The target was a Tim44-like domain-containing protein from the Peronosporaceae, possibly just one domain of it.

Target sequence: MARYVDHSVFPPSNWMLQNYLLFTKLQLPTNTEIDAVDFLNGARFACDLAVNTMYSREFVDFATGTISVSPAAEKMKSGLSVACYEAFLFAMKETSKTGNRFALKHLDINGVHLYDVNWDRMSVATMKQEEALEVYNRAQVAELEQQQEEREVEEGKANAVNGKKTMVESLTADITPEDHATMVERLRLDVLLDTVEHLEVVTAESADQTLEKKSSVIWRFESLVTQPDDVDWRIVTVF

The starting point was a 79-residue, three-helix minibinder: MDVSVLLAVLMPRFSIFVLLALNRFKREYSRRGQNLTREDFLRYAERYFERWVRFNGDDVEITGALEDHADRFFDRFIR

The site included a largely nonpolar helical patch around target A87, F88, F90 and A91, a more polar helix running from E130 to Q148, and strands bearing V201, K213 to I218, and F239. The binder's first helix spanned the site, its second lay against the strands, and its third reached target F90 and E145. All structures and binding outcomes here were computed, not measured. Each design was built on, and compared with, the best so far, called the reference. Mutations always refer to the binder.

The predicted affinity of F73->Y/F77->L came out far behind the starting design. Both positions lay in the third helix. Y73 still leaned on target F90, but L77 kept only V141, giving up the phenylalanine's contacts with F90 and E145. The smaller leucine may have been unable to span the two target helices, though the tyrosine could also have contributed.

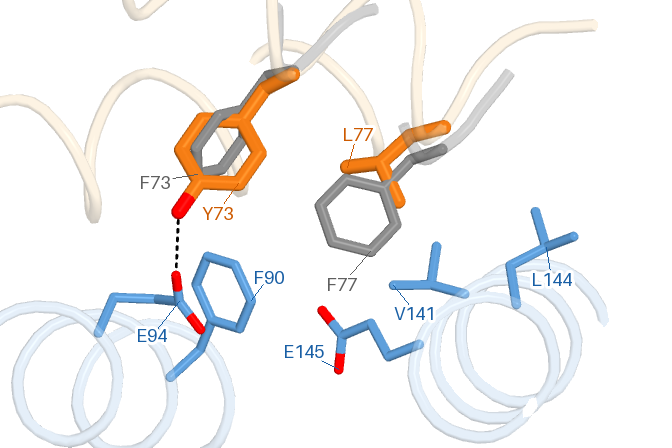
F77->L and F73->Y with target F90, E94, V141, L144 and E145, showing old side chains in gray, new ones in orange and target residues in blue. In every panel, a dashed line is a polar contact in that particular model; only those that persist from model to model count as bonds in the text.

N56->Q/F77->Q was predicted to reduce binding sharply. In the second helix, N56 had touched target S215 and hydrogen-bonded to the backbone of S216, whereas the longer glutamine merely brushed K213. Q77 only grazed target V141 and L144, suggesting that a flexible amide was a poor substitute for a broad nonpolar ring.

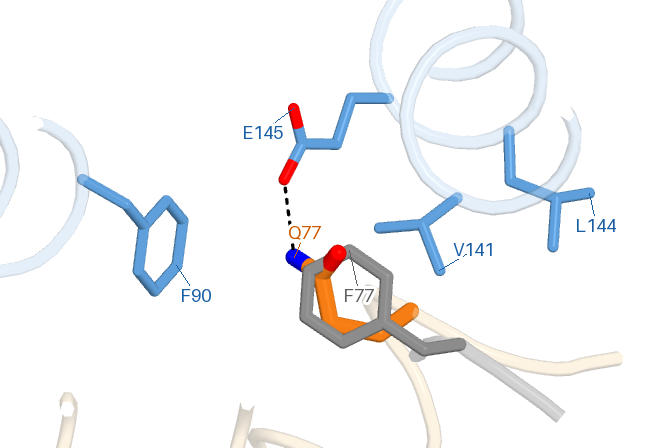
F77->Q with target F90, V141, L144 and E145.

Relative to the reference, V5->H/R13->Y/I16->V was expected to bind much worse. Along the first helix, H5 added target T203 and Q209 to its contact with V201. Y13 found M54, V217 and W219 on the target, but reduced the arginine's salt bridge with E197 to a hydrogen bond and lost S215. V16 exchanged target M54 and A91 for V238. The new contacts evidently did not compensate, perhaps for the lost charge or the shorter side chain at 16.

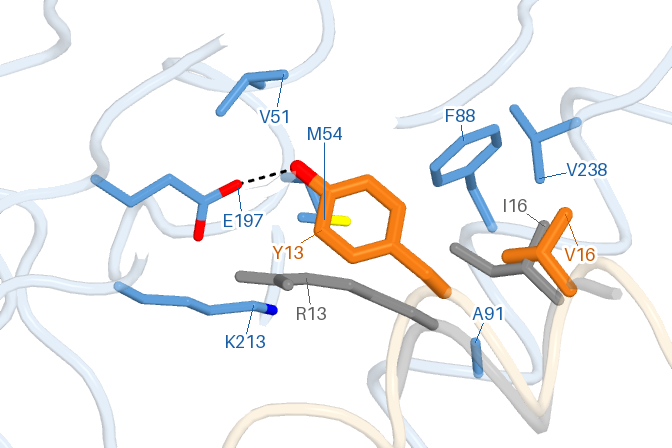
R13->Y and I16->V with target V51, M54, F88, A91, E197, K213 and V238.

For A8->G/L19->M/Y44->F, the computed verdict was a severely impaired binder. It could not be placed reliably on the target, so there were no new contacts to read. Binder A8 and Y44 had been at the fringe of the interface, while L19 had rested on target A87, F90 and V141. Glycine tends to destabilize helices and methionine is more flexible than leucine, but either explanation was conjecture.

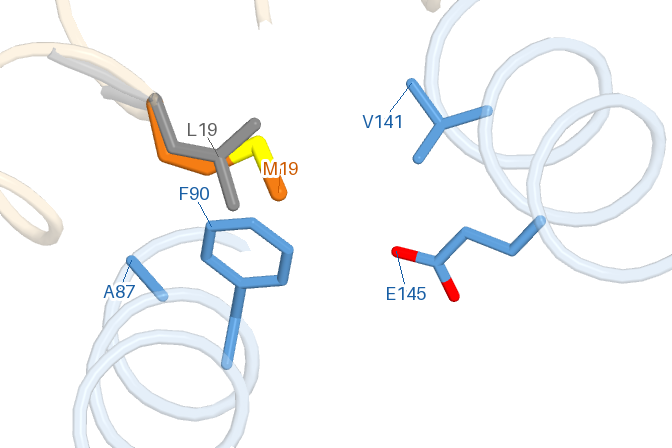
L19->M with target A87, F90, V141 and E145.

The modelled affinity of W52->S/D58->G/F73->Y fell well short of the reference. Serine gave up the second-helix tryptophan's contact with target V217, and glycine in the following loop removed a salt bridge to target K213. Y73 stayed against target F90. Stripping both nonpolar surface and a charge pair from the strand side was a plausible cost, although Y73 had now appeared in two poor designs.

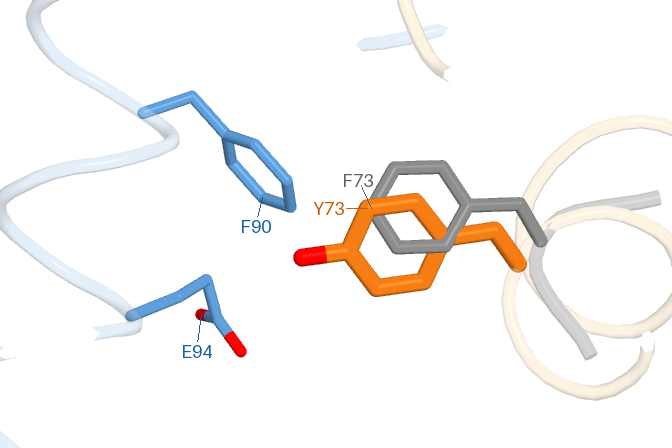
F73->Y with target F90 and E94.

In this binder, L19->K/R31->D/Y48->K greatly weakened predicted binding. K19 kept the leucine's neighbors and gained a salt bridge to target E145, but it brought a charge into nonpolar surroundings. Reversing the charge at 31, near the end of the first helix, broke the salt bridge with target E130. In the second helix, K48 hardly reached target F239, where the tyrosine had rested.

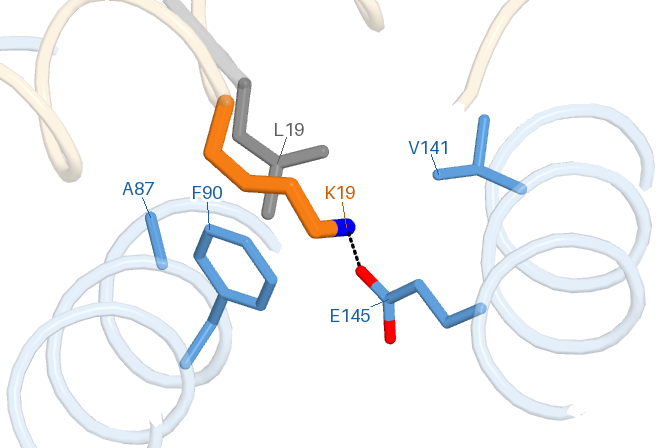
L19->K with target A87, F90, V141 and E145.

Compared with the reference, N23->L/I62->L/I78->V was predicted to bind better. N23, in the first helix, had only skimmed target N137 and V141, while leucine settled against N137 and R138. Even polar side chains have nonpolar stems that a leucine can cover. Positions 62, in the third helix, and 78, in the tail, made no lasting target contact before or after, so L23 was the likeliest contributor, though it was not tested alone. All three mutations were carried into the new reference.

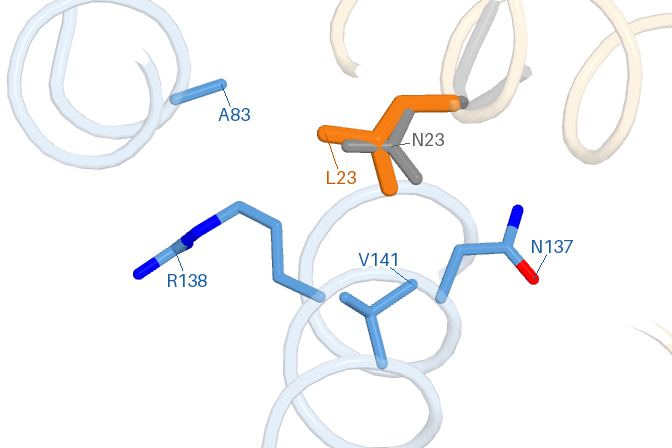
N23->L with target A83, N137, R138 and V141.

The computed affinity of V5->A/R13->G/R27->I came out behind this new reference. Position 5 remained marginal. G13 lost the salt bridge to target E197 and put a glycine inside the first helix. Farther along, I27 escaped the like charge of target R188 and touched E134 and N137, but surrendered a salt bridge to E134 and contacts with E130 and L133. The missing arginines probably cost more than the relieved repulsion returned.

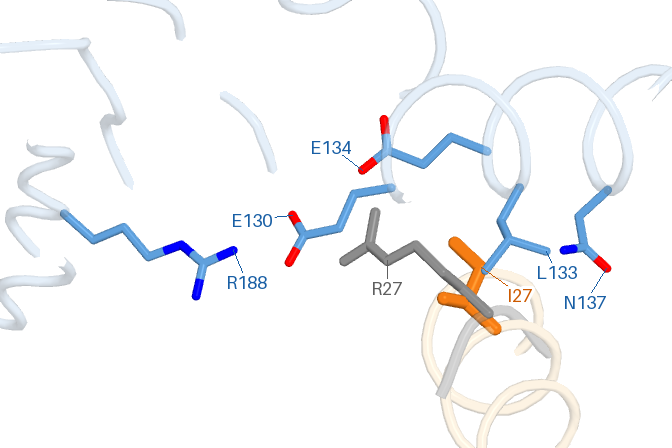
R27->I with target E130, L133, E134, N137 and R188.

V5->L/S15->F was predicted to boost binding. Both mutations enlarged first-helix side chains. V5 had been only loosely near target Q209 and L211, whereas leucine lay against V201 and L211. S15 had touched only target A91, and phenylalanine extended this to F90 and E94. Binder R13 also gained hydrogen bonds to the backbone of target S216 and F239. Better coverage of nonpolar surface was a reasonable explanation, though the credit could not be divided. Both mutations joined the reference.

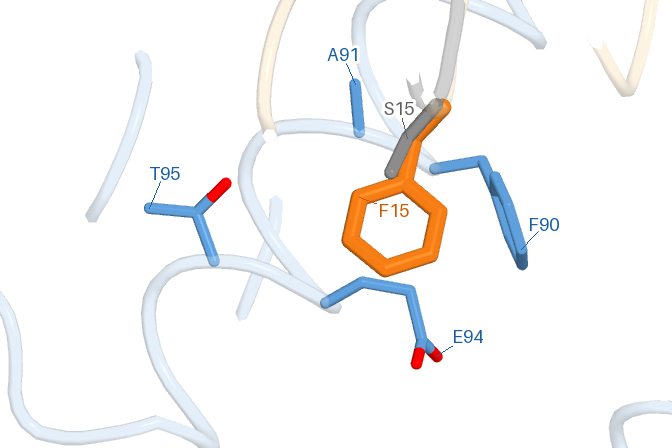
S15->F with target F90, A91, E94 and T95.

Against the updated reference, L19->Y/F77->L was expected to bind worse. Y19 retained target A87 and F90, reached V141 and hydrogen-bonded to E86. L77, however, kept only target E145, losing F90, V141 and L144. This echoed the earlier leucine at 77, although the bulkier residue at 19 might also have fitted poorly.

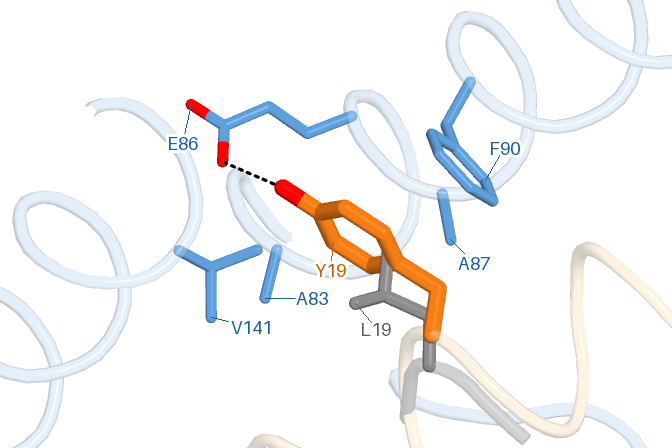
L19->Y with target A83, E86, A87, F90 and V141.

The prediction for L6->V/L22->I/F25->Y was a greatly impaired binder. Of these first-helix residues, only L22 had touched the target, faintly at V141, and none of the replacements did so consistently. Binder R51 also lost target I218, but the contacts did not explain so large a drop. Valine and isoleucine branch near the backbone and suit helices less well than leucine, so the binder's own fold may have suffered.

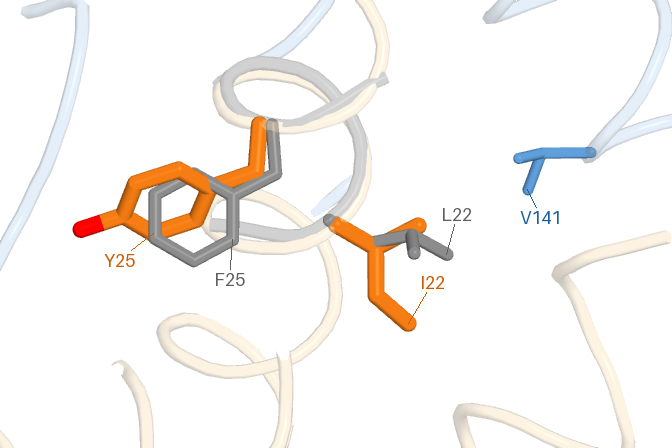
L22->I and F25->Y with target V141.

In predicted affinity, L23->F/K26->R/F77->I trailed the reference. F23 kept target R138 and reached A83 and V141, but left N137. One helical turn along, R26 stayed against target N137 yet lost the lysine's hydrogen bond to Q140. I77 held only target V141, another sign that a smaller aliphatic side chain could not cover the same ground as phenylalanine.

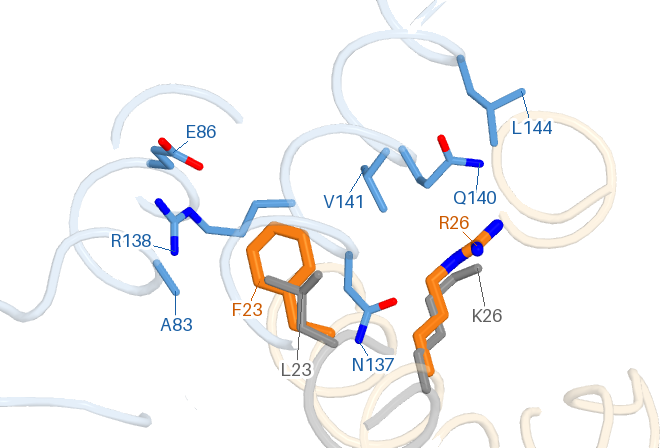
L23->F and K26->R with target A83, E86, N137, R138, Q140, V141 and L144.

L10->R/F77->Y lowered predicted binding. In the first helix, R10 preserved the contact with target K213 and hydrogen-bonded to S215 and the K214 backbone, but set a positive charge beside that lysine. Y77 kept target F90, L144 and E145 while losing V141. Charge repulsion or the added hydroxyl could have been responsible, and keeping a ring at 77 was not enough to rescue the design.

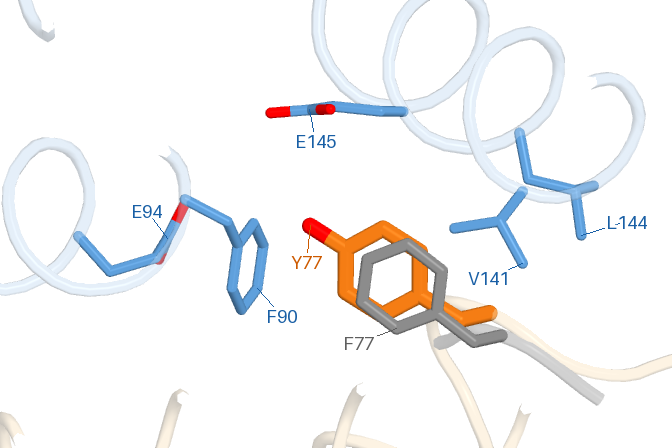
F77->Y with target F90, E94, V141, L144 and E145.

Relative to the reference, R13->K/K26->R was modelled as binding worse. K13 still touched target V217 but lost the backbone hydrogen bonds to S216 and F239. R26 again missed the hydrogen bond to target Q140 and now made only glancing contacts. Both swaps preserved charge, which suggested that geometry mattered: arginine's branched tip can bridge separate acceptors that lysine's compact amine may not reach.

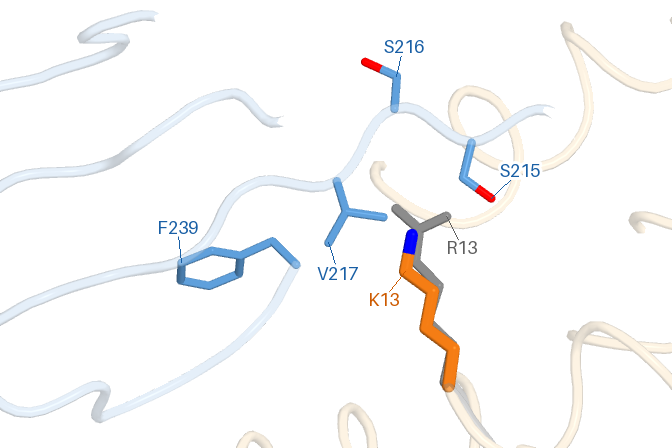
R13->K with target S215, S216, V217 and F239.

For L23->H/R31->A/Y48->E, the computed result was a much weaker binder. H23 kept target R138 but traded N137 for V141. A31 abolished the salt bridge to target E130, and E48 stayed against target F239, offering a carboxylate in place of an aromatic ring. As before, changing 31 and 48 together accompanied a large loss, and their shares could not be separated.

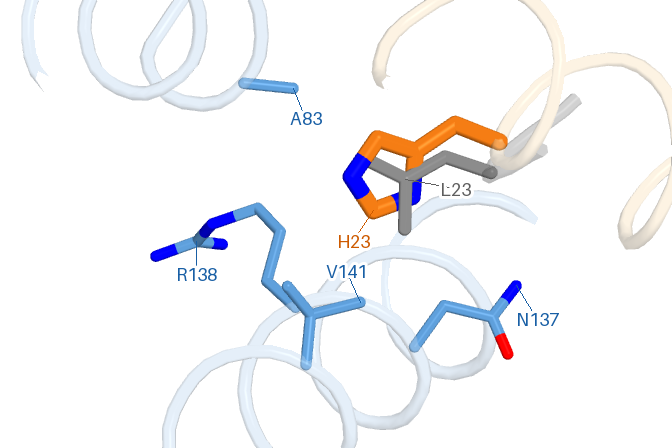
L23->H with target A83, N137, R138 and V141.

The expected affinity of R13->K/F73->Y came out far below the reference. K13 again lacked the arginine's backbone hydrogen bonds and only skimmed target K213 and V217. Y73 stayed on target F90 and added a hydrogen bond to E94, while binder F77 lost target L144. Every design containing Y73 had fared very poorly, so its hydroxyl was suspect, although the contacts gave no clear reason.

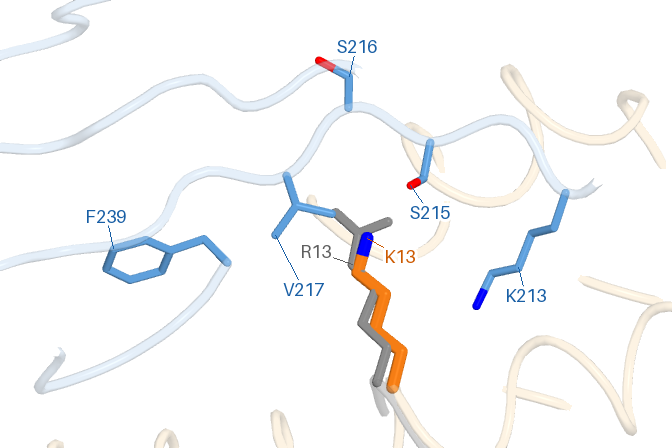
R13->K with target K213, S215, S216, V217 and F239.

In this binder, L5->A/I16->M/L23->Y was predicted to reduce binding. Alanine withdrew from target V201 and L211, and M16 reached target M54 at the expense of A91. Y23 touched target A83, R138 and V141 but not N137. Every ring tried at 23 had left N137, suggesting that leucine's shape fitted better, though other mutations always came along.

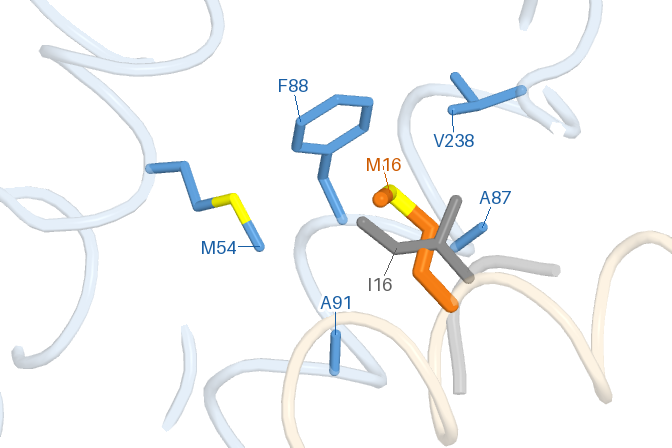
I16->M with target M54, A87, F88, A91 and V238.

The best design overall was therefore V5->L/S15->F/N23->L/I62->L/I78->V. It was predicted to bind far better than the start, with a confidently modelled interface.

Final sequence: MDVSLLLAVLMPRFFIFVLLALLRFKREYSRRGQNLTREDFLRYAERYFERWVRFNGDDVELTGALEDHADRFFDRFVR

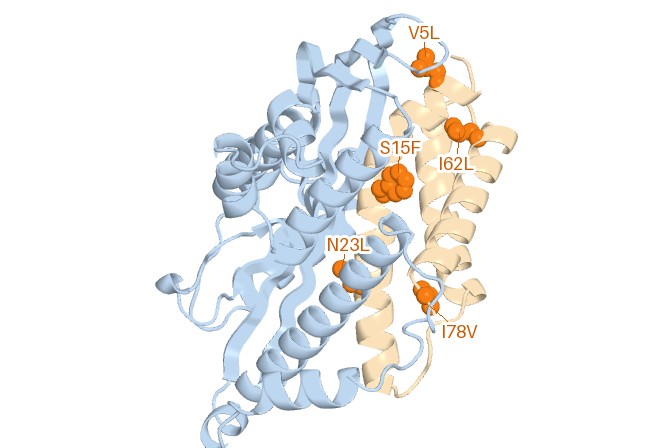
The final complex, with the target in pale blue, the binder in pale orange and side chains that differ from the start as orange spheres.

Since mutations always came in groups, the preferences at single positions remained inferences. The predictions favored a well-filled nonpolar face on the binder's first helix: L5 against target V201 and L211, F15 over F90 and A91, I16, L19 and L20 around A87, and L23 against N137 and R138. They also favored aromatic residues at binder 17, 48 and 52 around target F239, and phenylalanine at 73 and 77 beside target F90, with F77 reaching across to V141, L144 and E145.

Among polar residues, the predictions favored binder R13 for the backbone of target S216 and F239, K26 for Q140, and R31 for E130, with R27 kept beside E130 and L133. Binder R51 and R76 also bonded to target S216 and E94, respectively, but were never varied. The predictions argued against replacing F77, adding a hydroxyl at 73, putting a ring at 23, placing charges at 10, 19 or 48, swapping lysine and arginine at 13 or 26, and introducing glycine into the first helix. An extra hydrogen bond or salt bridge was not enough when well-fitted contacts were given up in the same design.